An arginine on one strand of the target, a bacterial DUF5872 domain-containing protein, meets the CDR3 loop of the nanobody studied here. It belongs to a site built from strands, helices and loops, where lysines and arginines lie among leucines and isoleucines. Every structure and every effect on binding described here is a prediction model's estimate, presumably sensible but never measured.

Target sequence: MPSKKSFKRSKRSSKGKKSRGLKKTQGRLKLSKITRSPIKGKKLRAHFSDGTHTDFGAAGMSDYTKHKDSDRMKRYLSRHRKRENWKSPKTPGALSRWVLWNKPSLRDSIRDYKKRFNL

Starting nanobody: ELQLVESGGGLVQAGGSLTVSCAASGFTFSIYDMGWSRQAPGKERELVAAIFSGGSTNYADTVKGRFTISRDNAKNTLYLQMNSLKPEDTAMYYCAAGRLDYDEYGDPIFDYWGQGTQVTVSG

In silico complex, binder last:
């Protein structure tokens, strides 16, 4: 049983069972996890609390969390700014921009993405 | 098949240092996220440090500044340098590996685990 072991962390799950009197309210959209994408050519899949997902990132290509090269990041941003909606958090472009081409650390990039979009 | 074998554990006095290592085989080491977790008697297993395939690292607050995770992709080896050891660092230390699988906090979710190496800090 080597996979999915329960890790000791500061917070494993949200405390979503406090008050549930509003059935019509789905609650604020949240990022549930990021996994390997099952789609050929895509690197990652973001999973959201409403049951939807988005595949993003070109498989086999580097990204800022790997190379940490600010000049390559500037060129990436320049190529993509005009064609992508970086303000809509569930789009492939926004996910690539904020998760893969944001901070030199994947973990810090995910934290910033969640904070930026209140996820 | 994928194998992770830890070594380097032992008994050390408080304030001392120790390096534990993990030899990996059976997979393309460079594309995996790797980590060290530990479990002390009567406590839950906790992530100590992670190093992503891209080289970025993450540490538990309890070990920041004292522990350093590193990897050598040419040797398929993961390391944990532990300095300024305290009795509360006493635990079984496990090497772990995963690929492109993260929880909501951005921490790796690991699929493969070694058998562990015991680190005991006396004093």
């Amino acid at each position: 049983m080597p996979s999915k072991k329960s890790f000791k962390r500061s917070k494993r799950s949200s405390k979503g069972k406090k008050s549930r009197g509003l059935k019509k309210t789905q609650g604020r959209l949240k990022l549930s996890k990021i996994t390997r994408s099952p789609i050929k050519g895509k690197k990652l899949r973001a999973h959201f609390s409403d049951g939807t997902h988005t595949d993003f990132g070109a498989a086999g290509m580097s990204d800022y969390t790997k190379h940490k090269d600010s000049d390559r990041m500037k060129r990436y941003l320049s190529r993509h700014r005009k064609r992508e909606n970086w303000k809509s958090p569930k789009t492939p472009g926004a996910l690539s921009r904020w998760v893969l081409w944001n901070k030199p650390s994947l973990r810090d990039s995910i934290r910033d993405y969640k904070k930026r979009f209140n996820l | 098949e994928l194998q992770l074998v830890e070594s380097g554990g032992g008994l050390v006095q408080a304030g001392g240092s120790l390096t534990v290592s993990c030899a990996a085989s059976g997979f393309t080491f460079s594309i995996y996220d790797m980590g060290w977790s530990r479990q002390a008697p009567g406590k839950e297993r906790e992530l100590v440090a992670a190093i992503f395939s891209g080289g970025s690292t993450n540490y538990a607050d309890t070990v920041k500044g004292r522990f350093t995770i590193s990897r050598d992709n040419a040797k398929n080896t993961l390391y944990l340098q532990m300095n300024s050891l305290k009795p509360e660092d006493t635990a079984m230390y496990y090497c772990a590996a995963g690929r492109l699988d993260y929880d909501e906090y951005g921490d790796p979710i690991f699929d493969y685990w070694g058998q562990g190496t015991q680190v005991t800090v006396s004093g």

Residues are numbered sequentially along each chain, without an antibody numbering scheme. At the start, CDR3 pairs its backbone with the target strand carrying Ile34 and that arginine, Arg36. CDR2 lies against the target's Lys68 and its stretch from Ser105 to Arg107, while the binder's framework residues Arg45, Leu47 and Trp113 touch target Phe7. Each design makes one replacement in the parent sequence, meaning the best sequence up to that point.

## Design 1: S53L

Ser53, in the binder's CDR2, only grazes target Lys66. Replacing it with leucine is predicted to impair binding. The variant has no dependable docked structure, so its contacts are unknown, but a branched, oily side chain may fit poorly beside the lysine.

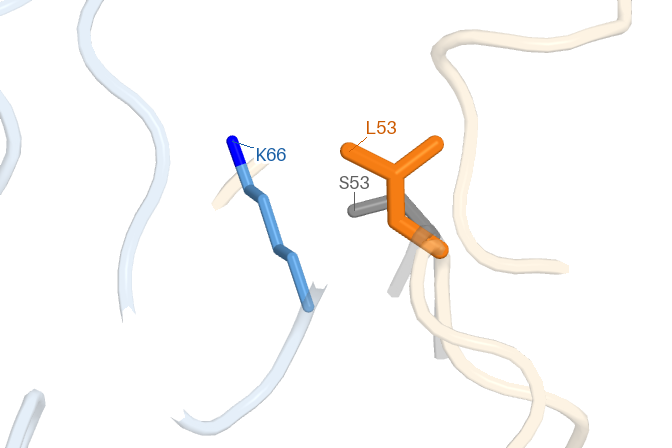
S53L beside target Lys66, with the old side chain in gray, the new one in orange and the target in blue. Here and below, any dashes link polar atoms that lie close in one sampled model; the text follows the consensus of the predictions, so the two can differ.

## Design 2: G54Y

Gly54 in CDR2 hydrogen bonds through its backbone to target Lys68. With tyrosine here, computed binding goes down, and the nanobody's placement becomes uncertain. Glycine takes little room and allows unusual backbone angles, and the loop may depend on either property.

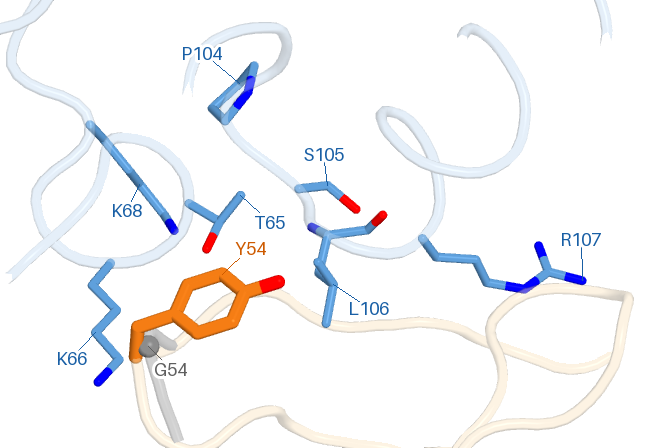
G54Y laid onto the parent's pose, near target Thr65, Lys66, Lys68 and Leu106.

## Design 3: S53R

Arginine now replaces the binder's Ser53, at the fringe of target Lys66. This design is predicted to bind worse, and no reliable arrangement emerges. Repulsion from the lysine could contribute, although size would explain both the leucine and the arginine results.

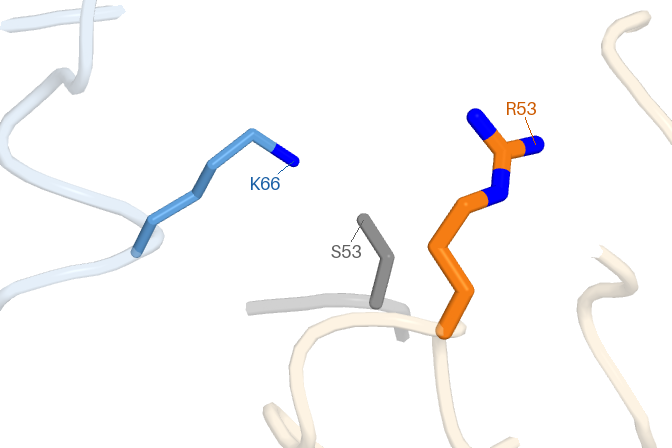
S53R next to target Lys66.

## Design 4: G54Q

Glutamine takes the place of Gly54, the binder's backbone partner for target Lys68. The replacement is expected to hurt. Its contacts cannot be assigned, but a flexible polar residue faring like an aromatic one suggests that the trouble is the loss of glycine itself.

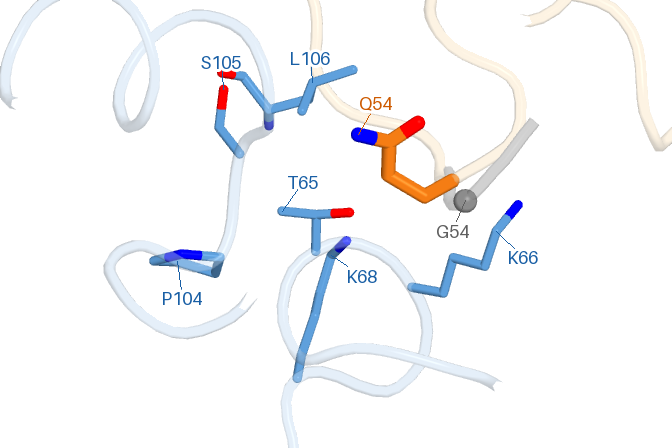
G54Q among target Thr65, Lys66, Lys68 and Ser105.

## Design 5: N58D

Asn58 in CDR2 rests against target Arg107, and aspartate offers a similar shape with a negative charge. The change is predicted to be damaging, leaving no trustworthy model of the complex. The amide, which can donate hydrogen bonds as well as accept them, may matter more here than charge attraction.

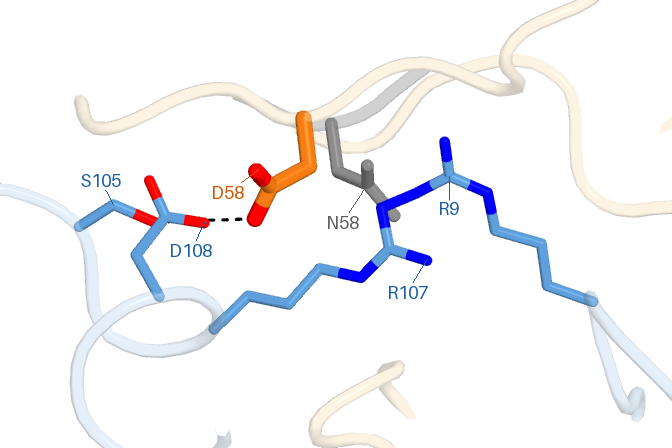
N58D with target Arg9, Ser105, Arg107 and Asp108.

## Design 6: D107S

The binder's Asp107, in CDR3, lies against target Arg107 and forms a salt bridge with it (the shared number is a coincidence). Computed binding falls with serine in its place. The new geometry is unresolved, but a short neutral residue cannot keep that bridge, which is the likely cost.

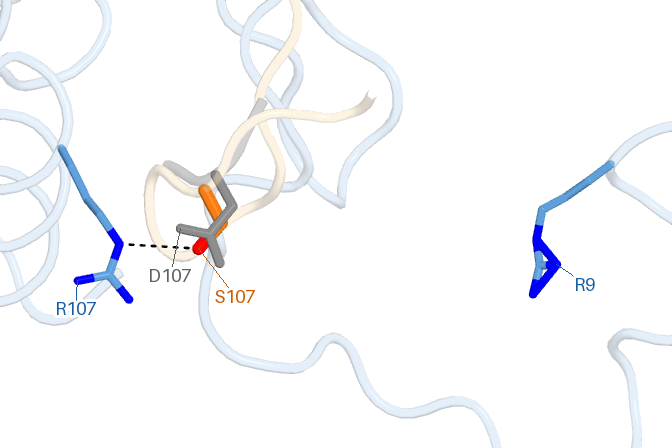
The binder's D107S near target Arg9 and Arg107.

## Design 7: D107N

Asparagine keeps the size of the binder's Asp107, the salt bridge partner of target Arg107, but is neutral. It is predicted to impair binding. Although the complex cannot be placed with confidence, this result and the serine one together point to the negative charge as what counts.

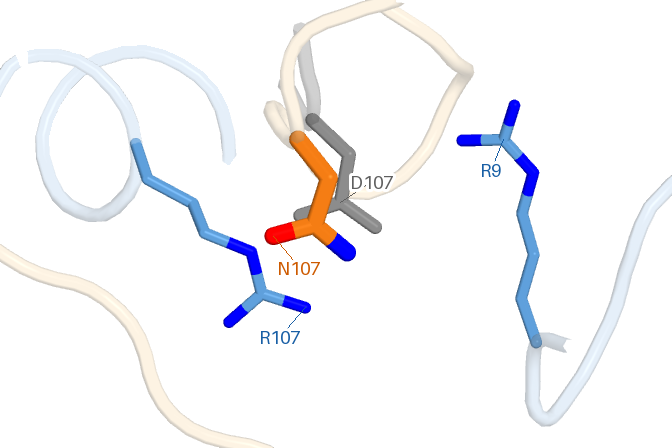
D107N overlaid on the parent's pose, with target Arg9 and Arg107.

## Design 8: S56I

Ser56 in CDR2 sits against Ser105 in a target loop. Isoleucine at this position is expected to hurt. No clear binding mode is found, perhaps because a branched side chain crowds the close approach of two small residues.

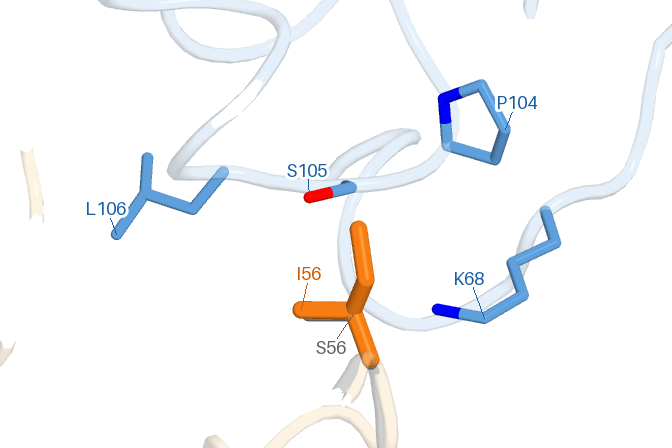
S56I laid onto the parent's pose, beside target Lys68, Pro104, Ser105 and Leu106.

## Design 9: L100W

Leu100 in CDR3 shares a backbone hydrogen bond with target Arg36 and leans on both Arg36 and Leu44. The tryptophan variant is predicted to bind worse. Its contacts are uncertain, and the large, rigid ring may simply be hard to accommodate along the strand.

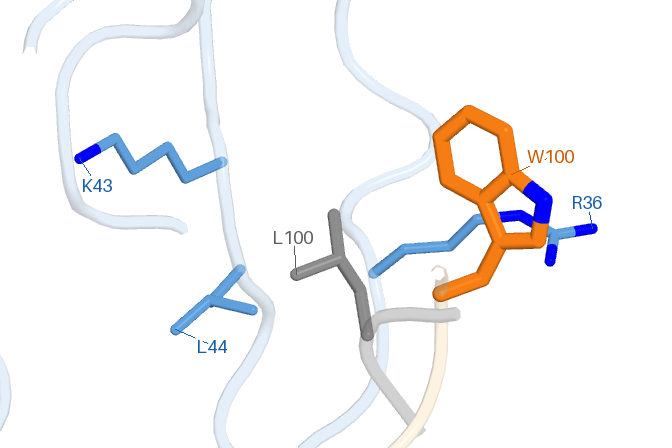
L100W with target Arg36, Lys43 and Leu44.

## Design 10: S56Y

Tyrosine replaces the binder's Ser56, the neighbor of target Ser105. Computed binding drops, so the starting nanobody remains the parent sequence. There is no convincing docked structure to inspect, but tyrosine has a hydroxyl just as serine does, so bulk is the likelier problem, as with isoleucine.

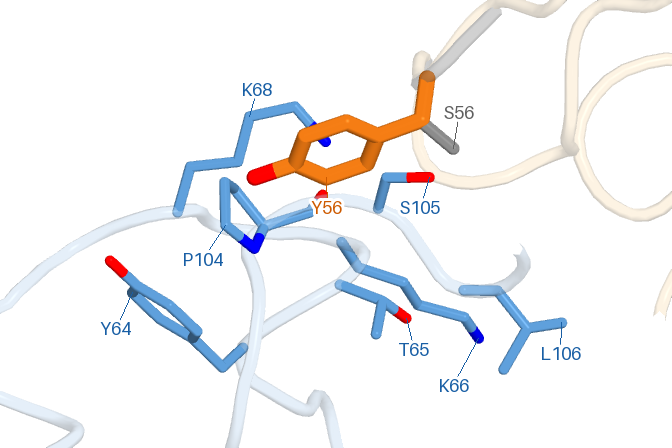
S56Y overlaid on the parent's pose, near target Tyr64, Lys66, Lys68 and Ser105.

## Design 11: L100E

Glutamate replaces the binder's Leu100, which contacts target Arg36 and Leu44. This is predicted to improve binding, and L100E enters the parent sequence.

Glu100 keeps the backbone hydrogen bond and both packing contacts, and adds a salt bridge to Arg36. Its methylene groups probably stand in for leucine while its carboxylate meets the positive charge. The nanobody also shifts, and its Ser53 gains a hydrogen bond to target Lys66, which may supply part of the benefit.

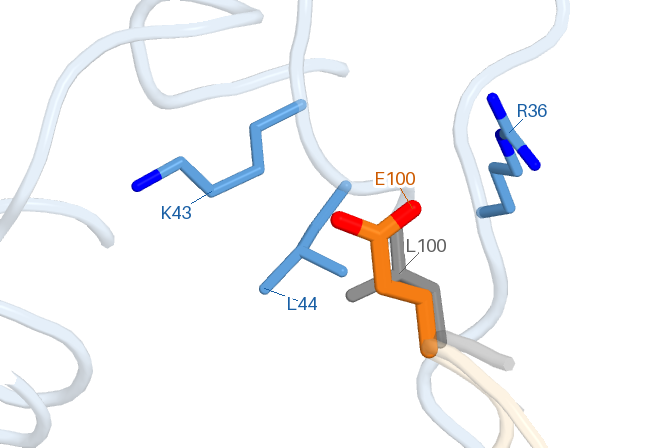
L100E with target Arg36, Lys43 and Leu44.

## Design 12: E100R

Arginine reverses the charge of the binder's Glu100, which bridges to target Arg36 and touches Leu44. The replacement is predicted to be severely damaging, and glutamate stays. No reliable complex is obtained. Plausibly, attraction has turned into repulsion, at a spot where the binder's Arg99 already puts a positive charge near Arg36.

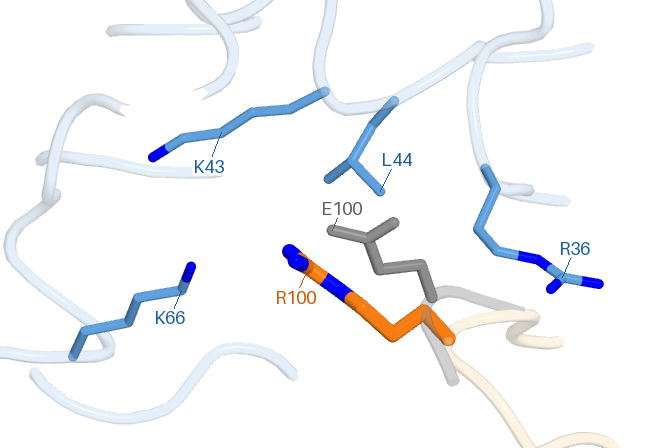
E100R among target Arg36, Lys43, Leu44 and Lys66.

## Design 13: D101N

Asp101 in CDR3 makes only glancing contact with target Ile34 and Thr35. With asparagine, computed binding goes up sharply, and D101N is carried forward alongside L100E.

Asn101 touches the same residues just as lightly, so its own contacts do not explain the gain. The nanobody does settle differently, however, and its Tyr102 now reaches target Ile110. Removing the charge may help indirectly, by changing how the loop sits.

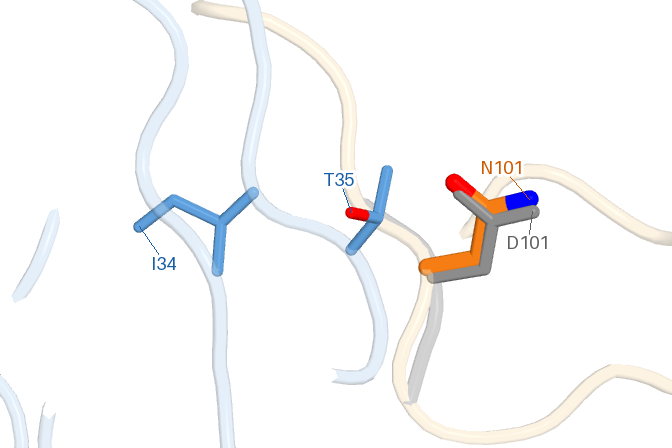
D101N beside target Ile34 and Thr35.

## Design 14: E104A

In the current parent sequence, Glu104 of CDR3 rests on target Ser32, pairs backbones with it, and has a backbone hydrogen bond to target Lys114. Trimming it to alanine is predicted to be advantageous, and E104A is kept.

Ala104 retains all these contacts, and over in CDR2, Asn58 gains a hydrogen bond to target Arg107. Position 104 seems to work mainly through its backbone, making a long acidic side chain unnecessary even near a lysine.

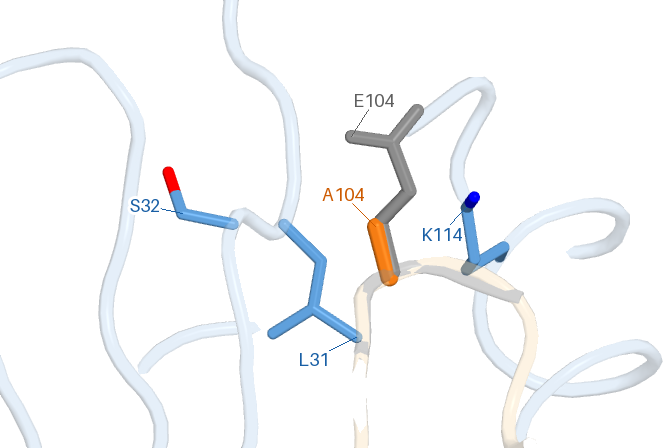
E104A with target Leu31, Ser32 and Lys114.

## Design 15: G54D

Aspartate replaces the binder's Gly54, whose backbone bonds to target Lys68. The design is predicted to bind far worse and is set aside.

Asp54 does form a salt bridge with Lys68, but the backbone bond disappears. The binder's Phe52 also leaves target Leu106, its Ser53 loses the bond to Lys66, and its Ser56 parts from Ser105. In keeping with the tyrosine and glutamine results, a side chain here appears to unseat CDR2, at a cost that a new charge pair does not repay.

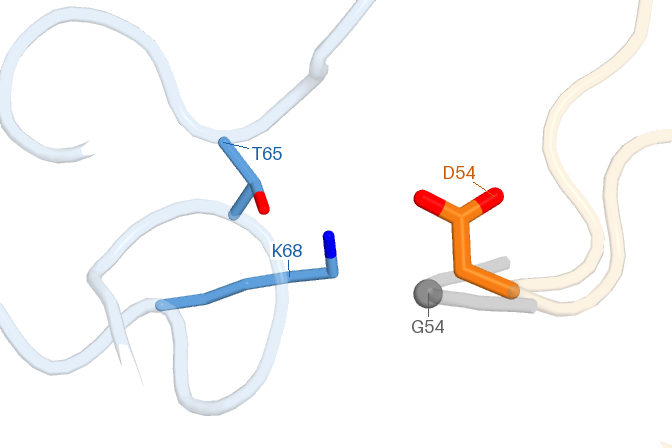
G54D near target Thr65 and Lys68.

## Design 16: D103Y

Asp103 in CDR3 just brushes target Ser32 and Lys33. Tyrosine here is expected to hurt badly. The variant cannot be positioned reliably, and the faint original contacts do not account for so large an effect. Aspartate might support the loop's shape or suit the positive surroundings.

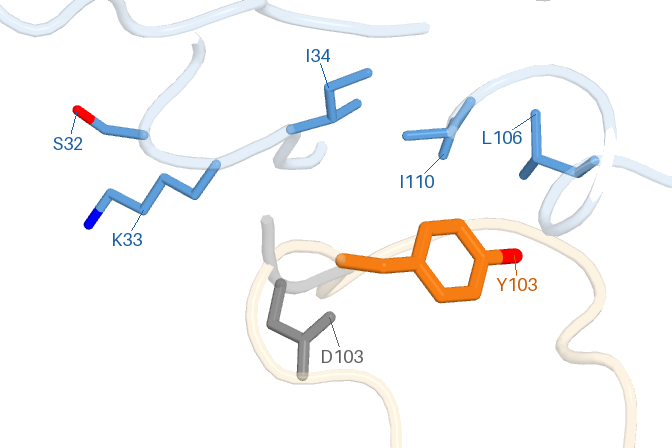
D103Y with target Ser32, Lys33, Ile34, Leu106 and Ile110.

## Design 17: Y102Q

Tyr102 in CDR3 pairs its backbone with target Ile34 and nestles against Ile34, Leu106 and Ile110. Glutamine is predicted to impair binding greatly, and the docking becomes uncertain. The ring probably covers a hydrophobic patch spanning strand and helix, which a slender polar side chain would do poorly.

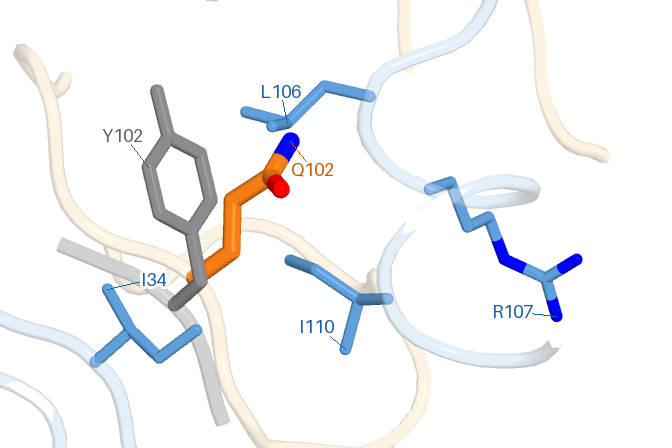
Y102Q laid onto the parent's pose, with target Ile34, Leu106, Arg107 and Ile110.

## Design 18: A104N

Asparagine replaces the binder's Ala104, whose backbone bonds to target Ser32 and Lys114. Computed binding goes down, so alanine is retained. The nanobody moves, and Asn104 still touches Ser32 and bonds to Lys114 but loses the backbone pairing with Ser32. Since alanine also outranks glutamate, a small side chain probably lets this segment sit best.

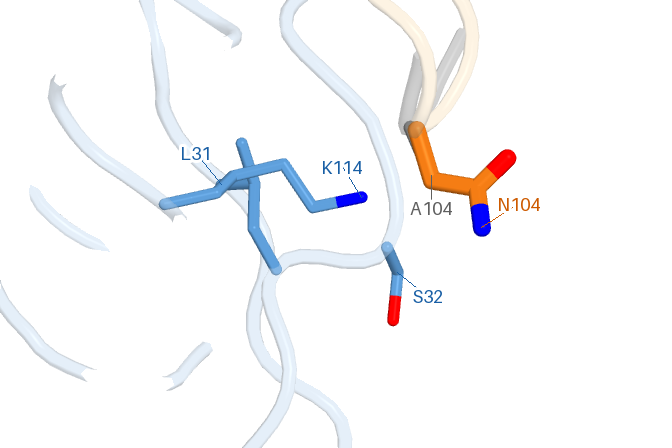
A104N with target Leu31, Ser32 and Lys114.

## The best design and what the target wants

Design 14, which combines L100E, D101N and E104A, ranks highest. It is predicted to bind far better than the starting nanobody, and its interface is modelled with confidence.

Final sequence: ELQLVESGGGLVQAGGSLTVSCAASGFTFSIYDMGWSRQAPGKERELVAAIFSGGSTNYADTVKGRFTISRDNAKNTLYLQMNSLKPEDTAMYYCAAGRENYDAYGDPIFDYWGQGTQVTVSG

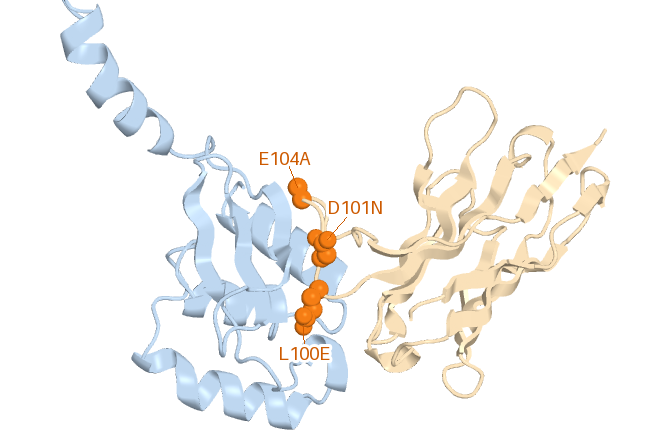
The whole final complex, with the target in pale blue, the binder in pale orange and the side chains that differ from the start as orange spheres.

The predictions favor a CDR3 whose backbone runs along the target strand, with binder positions 100, 102 and 104 bonded to Arg36, Ile34 and Ser32 respectively. The preferred side chains are glutamate at 100 for the salt bridge, tyrosine at 102 for the hydrophobic patch, and a small alanine at 104. Between them, asparagine is favored over aspartate at 101, and aspartate over tyrosine at 103. On the target helix, Arg111 bonds to the backbone of the binder's Tyr105, and Arg107 is best met by an acid at binder position 107 and a neutral amide at 58.

In CDR2, where Phe52 lies on target Leu106 and Arg107, the predictions favor keeping the turn small, with Ser53, Gly54 and Ser56. They disfavor bulk in that turn, tryptophan or a positive charge at 100, and loss of the ring at 102. Although the target is rich in positive charge, the value of an acid depends on its position: acids are predicted to help at binder positions 100 and 107, while neutral residues do better at 54, 58, 101 and 104.